# Reshaping a minibinder against a Streptomyces GP88 family protein

A phenylalanine sits between two tyrosines in an edge strand of this target, a GP88 family protein from Streptomyces (possibly one domain of it). A 72-residue minibinder lays its third strand alongside and brings its second helix over the neighboring surface.

Target: MIFRPGVNFYAYTKEVSRTKRMVEPNPPRNFRWVYSYGGREDHLLDPSRDRVADVYPDEAAIRADGWHSQDTSDLLAVLGPAPVGIPSSNIPQFRRRMKGRTFRAWQAEQDARRATRQLPLQSAPPPVGRGARSGSV

Starting binder: GLDFKIFATEDEEGIVRIRIESKNYTIIIEFNSPEYAKDPEFLRRVEKMTRRLLRLFGLDVGPRPFRIRALQ

Structure prediction before any mutation:
């Protein structure tokens, strides 16, 4: 189903295994995607083979890694040069929680904390409160 | 659980985008002109494609109304 002159479909996804199984073998023609770091399946990503994006504190951090800024363009994120950096300048609450880290680094810290809690025989309640907006992948 | 948000934006040039946001994915539907965002037949086709994509990402919205309404 193609709406090329009328509409474009883009996606950022942290569902790496599912997308590789369900989409990559025969992707819809009018659909483009980029894998978003900061999920539980980051280990399945290979930036040399997969189109990936990460959220950075600012443009300077993106350039420092040699990544390519999408600025505010979802089209650049899915079709432009990769790997893709997404500046978080428009998400101040999330930026403060990140403490200047990328989503990759933040996720690695959360995974490490979860593994430490699993070693002691205790359970923590799920986080309660406002989550970060997903518009930043 | 169907923890997702659907909302629309319009930029300074009149380009309409519908965003579907959840914890693990974001889907953006970008209309190439404002006229497409006001055409009921075109919106029905876009809604059908959007449901297909949501299923590919493991989010089946079921028979619940999922309408992409014309924007003012």
């Amino acid at each position: 189903m193609i709406f090329r002159p009328g509409v474009n479909f883009y996606a950022y996804t942290k569902e790496v295994s599912r997308t590789k199984r369900m989409v990559e073998p025969n992707p819809p023609r009018n659909f483009r995607w980029v894998y978003s770091y900061g999920g539980r399946e980051d280990h399945l990503l290979d930036p040399s083979r997969d189109r990936v994006a990460d959220v950075y504190p600012d443009e300077a951090a993106i350039r420092a890694d040699g990544w390519h800024s999408q600025d505010t363009s979802d089209l650049l994120a899915v079709l432009g040069p990769a790997p893709v950096g997404i500046p978080s300048s428009n998400i101040p609450q999330f930026r403060r929680r990140m403490k200047g880290r990328t989503f990759r680094a933040w996720q690695a810290e959360q995974d490490a904390r979860r593994a430490t809690r699993q070693l002691p025989l205790q359970s923590a309640p799920p986080p309660v409160g406002r989550g970060a907006r997903s518009g930043s992948v | 659980g169907l923890d997702f948000k659907i909302f629309a934006t319009e930029d300074e040039e009149g380009i309409v985008r519908i965003r579907i946001e959840s914890k693990n994915y974001t889907i953006i539907i970008e209309f190439n002109s404002p006229e497409y965002a006001k055409d009921p037949e075109f919106l029905r086709r876009v809604e059908k494609m959007t449901r297909r994509l949501l299923r590919l990402f493991g989010l089946d919205v079921g028979p619940r109304p999922f309408r992409i309404r014309a924007l003012q």

Every structure and outcome here comes from computation, not measurement.

At the start, binder residues N24, T26, I28, E30 and N32 form backbone hydrogen bonds with target K14, Y12, Y10, N8 and G6, respectively. Binder R19 adds a salt bridge to target D74. Each round mutates the running best and is compared with it.

## Round 1: F7->M

What does F7->M do in the binder's first strand? Computed binding stays level. Neither the ring nor the flexible methionine keeps steady contact with the target, so the starting design remains the running best.

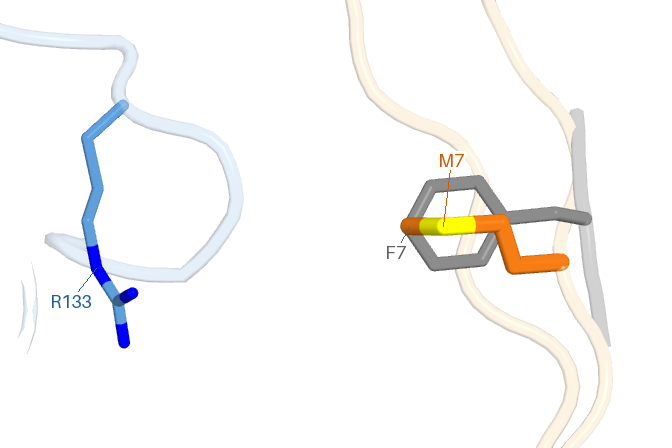
F7->M near target R133, with the old side chain gray, the new one orange and target residues blue. The close-ups each come from a single predicted structure, whose polar contacts are dashed; the text goes by what most predictions agree on, which may be fewer bonds.

## Round 2: R52->L

How does R52->L fare in the second helix? It ranks about the same and is set aside. It removes a positive charge, but neither side chain engages the target consistently here.

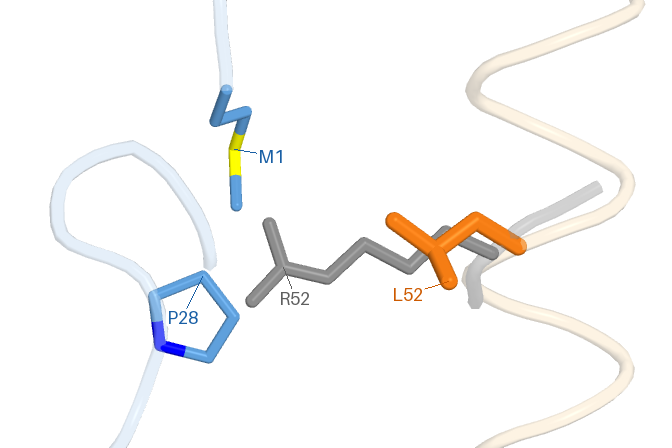
R52->L with target M1 and P28.

## Round 3: S22->T, F31->K and N32->E

What happens with S22->T, F31->K and N32->E together? The design falls far behind in the prediction and is dropped, with no reliable bound arrangement. Binder S22 had no steady contact, F31 grazed target G6 and V7, and N32 hydrogen-bonded to target G6 and N8. New charges at this end of the strand may disturb the fold or the pairing, but no single mutation can be blamed.

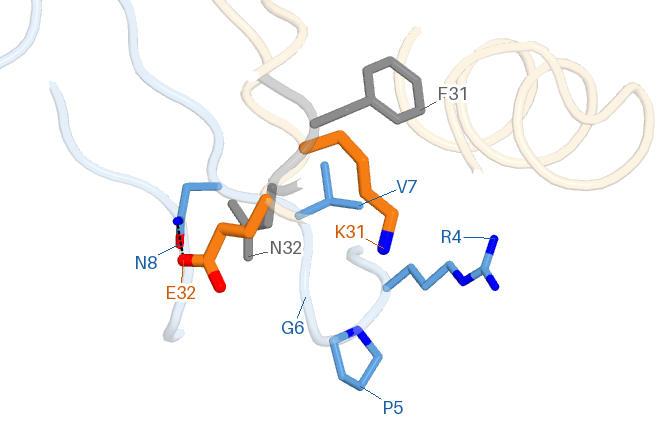
N32->E and F31->K beside target R4 through N8.

## Round 4: F7->V

Does F7->V make a difference? The prediction hardly moves, and F7 stays. Valine suits strands but also makes no lasting target contact, although binder M49 now touches target R4.

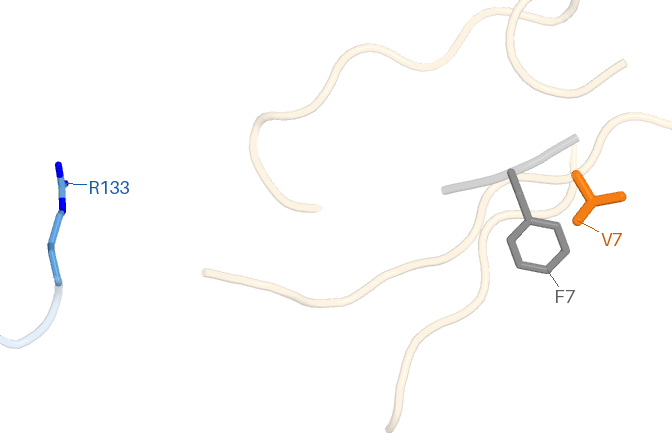
F7->V with target R133.

## Round 5: Y36->L

What about Y36->L in the first helix? The predicted effect is neutral, so it is not kept. Leucine loses the tyrosine's packing on target G6, and binder N32 lets go of target G6 and N8. New contacts, from binder N24 to target K14 and binder R52 to target M1, may compensate.

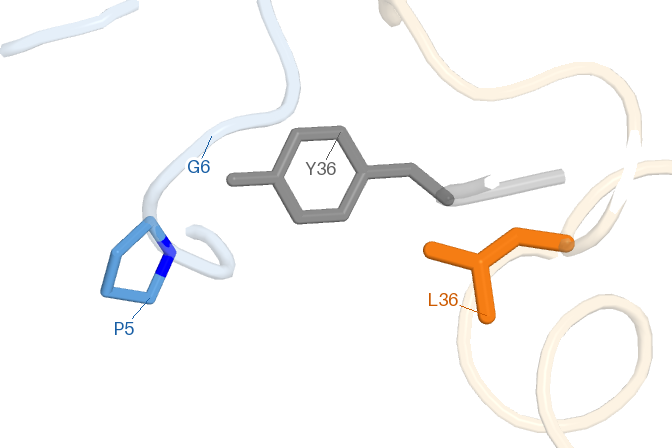
Y36->L with target P5 and G6.

## Round 6: E30->Q

How does E30->Q play out in the third strand? Computed binding goes up, and this becomes the running best. Glutamine keeps the backbone bond to target N8 and the packing on target Y10, and adds a hydrogen bond to that tyrosine. A neutral amide can both donate and accept hydrogen bonds, and it may be easier than a carboxylate to shield from water.

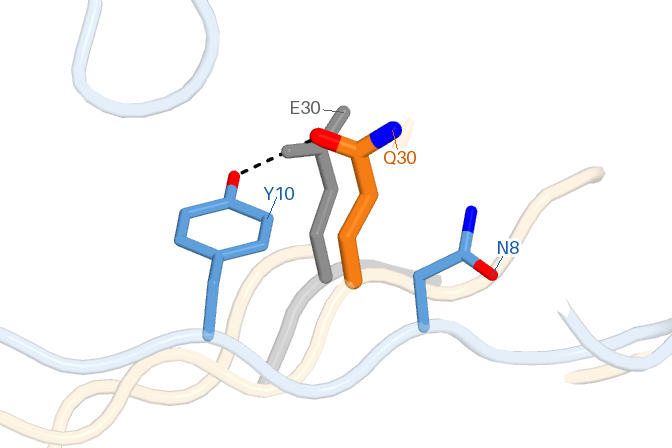
E30->Q with target N8 and Y10.

## Round 7: Q30->D

And Q30->D at the same spot? It ranks lower, so Q30 stays. Aspartate keeps the backbone pairing and packing but loses the hydrogen bond to target Y10, while binder R17 replaces R19 as the partner of target D74. Both acids trail glutamine, suggesting that negative charge is unwelcome here.

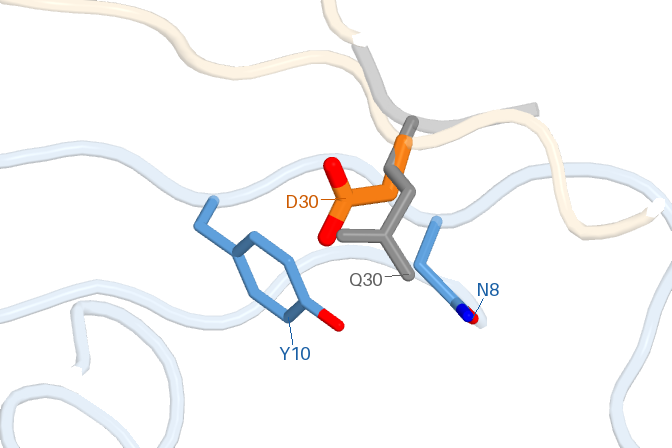
Q30->D with target N8 and Y10, the old binder laid onto the new pose.

## Round 8: R19->E, I28->R and L53->F

Where do R19->E, I28->R and L53->F lead? Computed binding drops sharply, the model finds no convincing complex, and the set is discarded. Binder R19 paired with target D74, I28 rested on target Y10, Y12 and D74, and L53 on target F9 and F31. Charge repulsion, a buried arginine or a crowded ring could each be responsible.

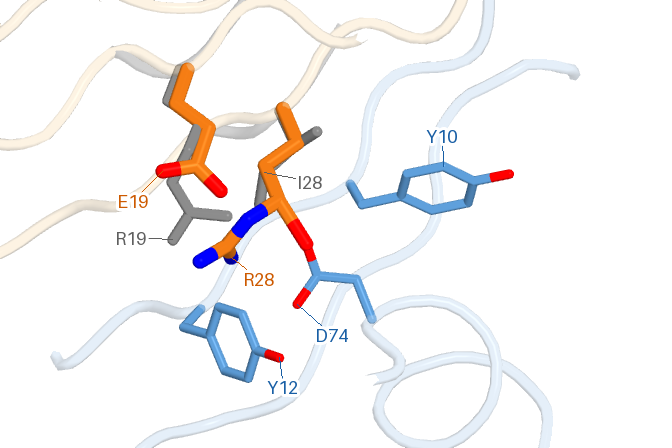
I28->R and R19->E with target Y10, Y12 and D74.

## Round 9: Y25->I

What does Y25->I bring to the start of the third strand? It comes out ahead in the prediction and joins Q30 in the running best. Tyrosine lay against target T13 and E15, while isoleucine touches only E15. Elsewhere, binder V46 gains target F9, and binder R55 loses its bond to target R18. The contacts give no clear explanation, though a smaller aliphatic side chain may fit more easily.

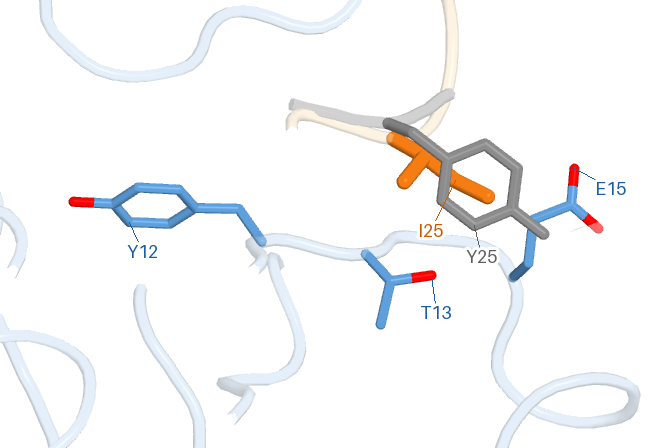
Y25->I with target Y12, T13 and E15, the old binder laid onto the new pose.

## Round 10: F57->H

How does the second helix take F57->H? The predicted effect is negative, and F57 is retained. Phenylalanine packed against target T13, T19 and F31. Histidine keeps F31 and hydrogen-bonds to T19, but no longer packs on either threonine. That polar bond probably cannot repay the lost nonpolar contact.

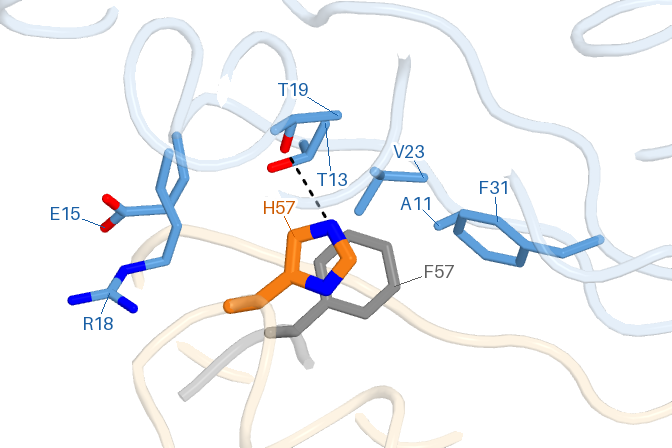
F57->H among target residues including T13, T19 and F31.

## Round 11: F7->M

Does F7->M behave differently alongside I25 and Q30? Again the predicted ranking holds steady, and the mutation is left out. Phenylalanine had no steady partner, and methionine merely brushes target R130.

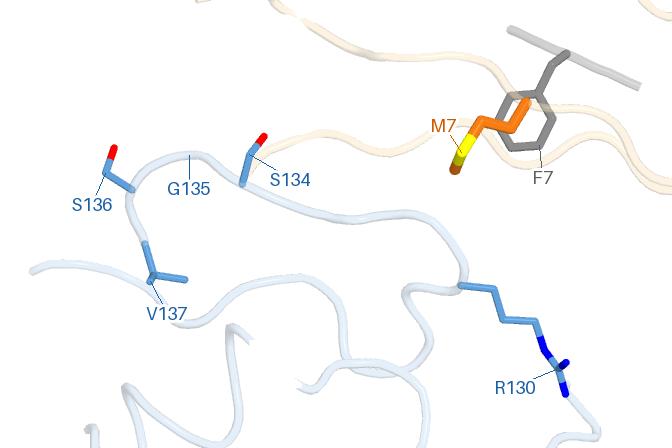
F7->M with target R130 and S134 through V137.

## Round 12: N24->G, I29->V and L59->I

What comes of N24->G, I29->V and L59->I? Computed binding is about unchanged, and none is carried forward. Glycine loses the side-chain contacts with target K14 and E15 but keeps the backbone bond to K14. Valine still meets target F9, and binder position 59 stays off the interface. The strand pairing survives, which may explain the tolerance.

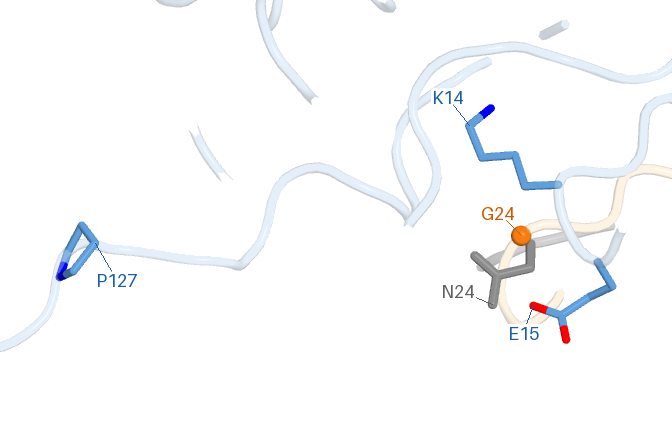
N24->G with target K14, E15 and P127.

## Round 13: N24->M

What about N24->M alone? It ties in the prediction, so N24 stays. Methionine keeps the backbone bond to target K14 and packs on K14 and E15, but lacks asparagine's hydrogen bond to E15. As with glycine, that bond looks dispensable.

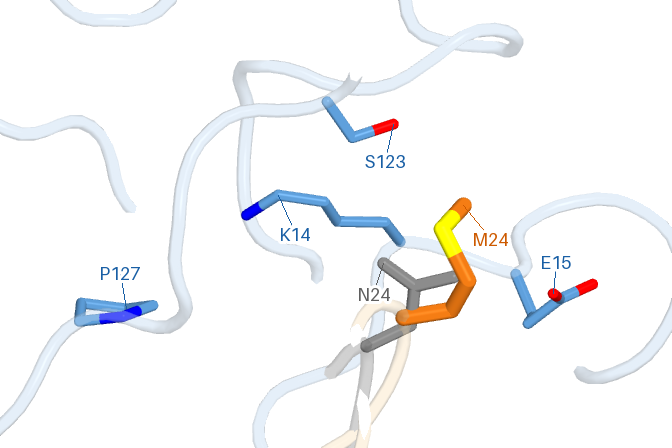
N24->M with target K14, E15, S123 and P127.

## Round 14: R52->V

Does R52->V shift anything? The design ranks much as before and is not adopted. Binder R52 now rests on target P28, and the shorter valine gives this up at no evident cost.

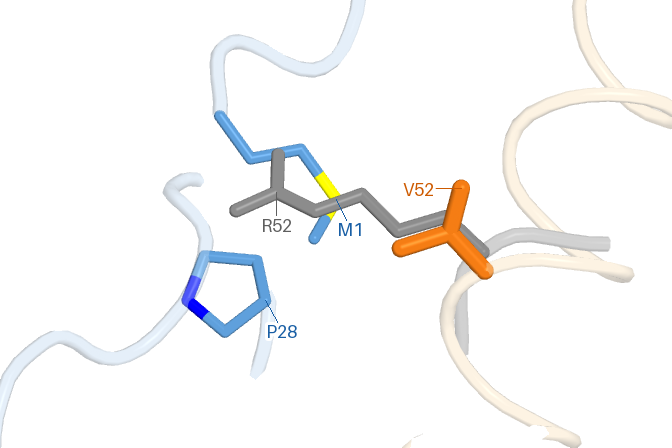
R52->V with target M1 and P28.

## Round 15: L56->A

What follows from L56->A in the second helix? Computed binding holds, and the running best is unchanged. Leucine covered target M22, V23 and P28, whereas alanine only skims target R18, M22 and V23. Binder Q30 also loses its hydrogen bond to target Y10, so that bond may not be the whole reason for glutamine's advantage.

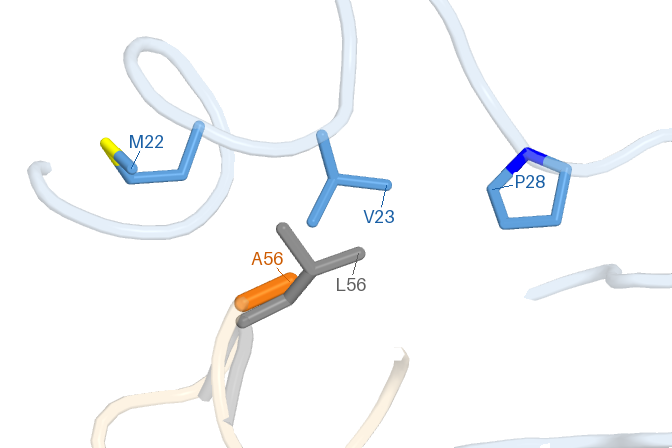
L56->A with target M22, V23 and P28.

## Round 16: E21->D, T26->P and Q30->M

How do E21->D, T26->P and Q30->M fare? They rank far lower and are dropped, leaving no dependable model of the complex. Binder E21 had no steady contact, T26 paired with target Y12, and Q30 with target N8 and Y10. Proline lacks the backbone NH used in strand pairing, making it a plausible but unproven cause.

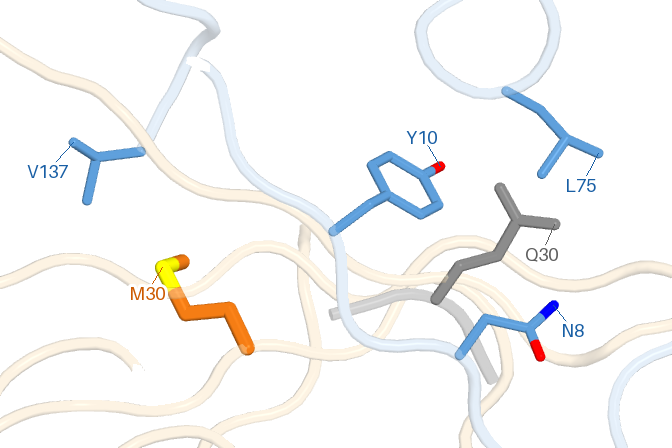
Q30->M with target N8, Y10, L75 and V137, the variant laid onto the earlier design's pose.

## Round 17: I25->L, T26->V and I27->L

What do I25->L, T26->V and I27->L do to the third strand? The predicted effect is positive, and all three enter the running best. Binder position 25 shifts from target E15 to T13. V26 keeps threonine's backbone bond and packing with target Y12, with a methyl in place of the hydroxyl. L27 reaches target F9, where isoleucine only grazed target Y10 and A11. Closer nonpolar packing may explain the gain, but the credit belongs to the set.

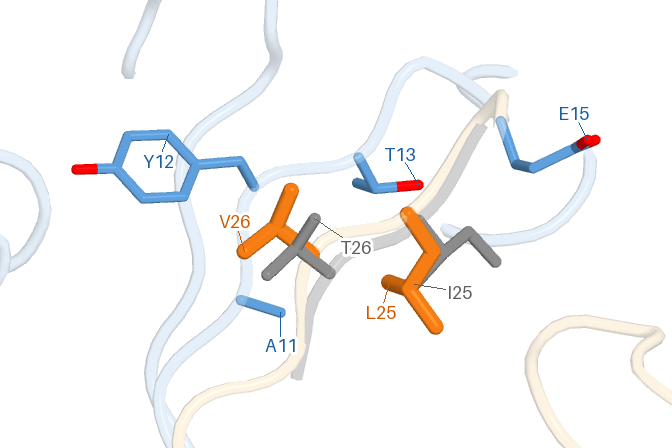
T26->V and I25->L with target A11, Y12, T13 and E15.

## Round 18: I29->V

What does I29->V do on its own? It comes out even in the prediction, and I29 stays. Both side chains pack on target F9, so the extra carbon seems unnecessary.

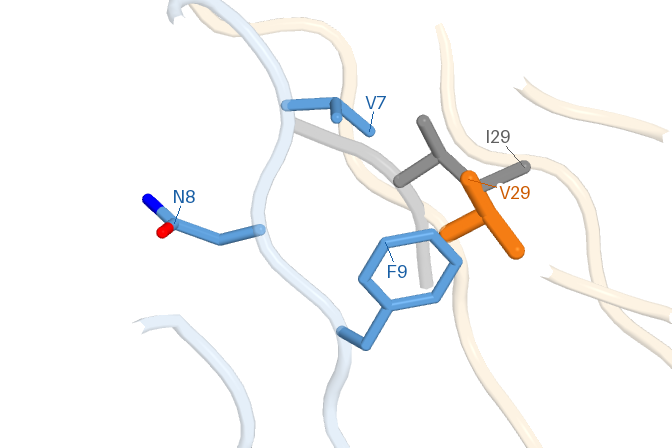
I29->V with target V7, N8 and F9.

## Round 19: N32->H, L53->Y and L56->Q

How about N32->H, L53->Y and L56->Q? Computed binding goes down, and the set is not kept. The binder shifts, and histidine loses asparagine's hydrogen bonds to target G6 and N8. Tyrosine keeps target F9 and F31, adding packing on target P28 and a hydrogen bond to target N30. Glutamine barely reaches target M22 and V23, which leucine covered. More polar groups on this oily face may be costly, though their effects cannot be separated.

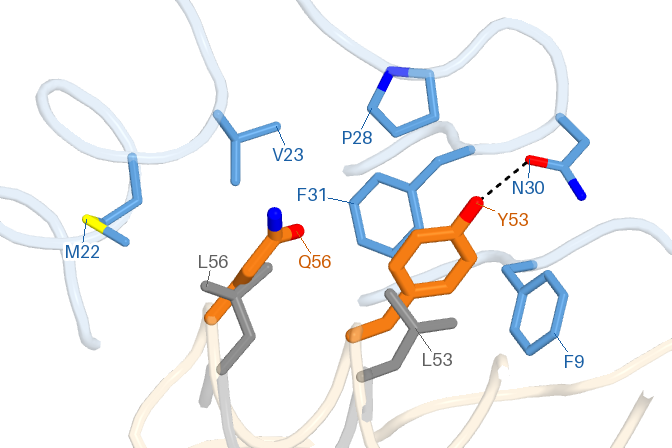
L53->Y and L56->Q with target F9, M22, V23, P28, N30 and F31.

## What this target wants

The best design overall comes from round 17 and carries Y25->L, T26->V, I27->L and E30->Q. It ranks far higher than the start, with a confidently predicted interface.

Final binder: GLDFKIFATEDEEGIVRIRIESKNLVLIIQFNSPEYAKDPEFLRRVEKMTRRLLRLFGLDVGPRPFRIRALQ

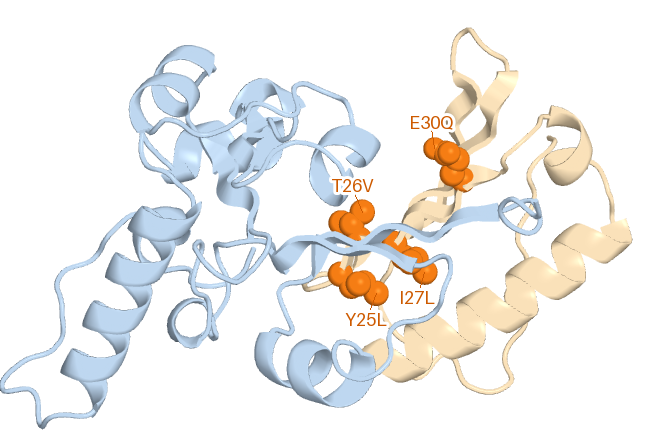
The final complex, with the target pale blue, the binder pale orange and side chains that differ from the start as orange spheres.

The predictions favor an unbroken binder strand from positions 24 to 32, paired with target K14 through G6. They prefer aliphatic side chains at 25 to 29, against target F9, Y10, Y12 and T13. Binder position 30 does best as neutral glutamine on target Y10, although its hydrogen bond to that residue is absent from the final model.

On the binder's second helix, the predictions favor phenylalanine over histidine at 57, against target T13, T19 and F31. The best design also keeps binder M49 and L53 on target F9 and binder R19 beside target D74, though none was tested alone. Binder positions 7, 24, 36 and 52 tolerate the substitutions tried, as 56 does alanine.

The predictions argue against acids at binder position 30. Less certainly, because they come in groups, they also discourage proline or new charges in the pairing strand, reversing the charge at 19, and polar groups on the helix's contact face.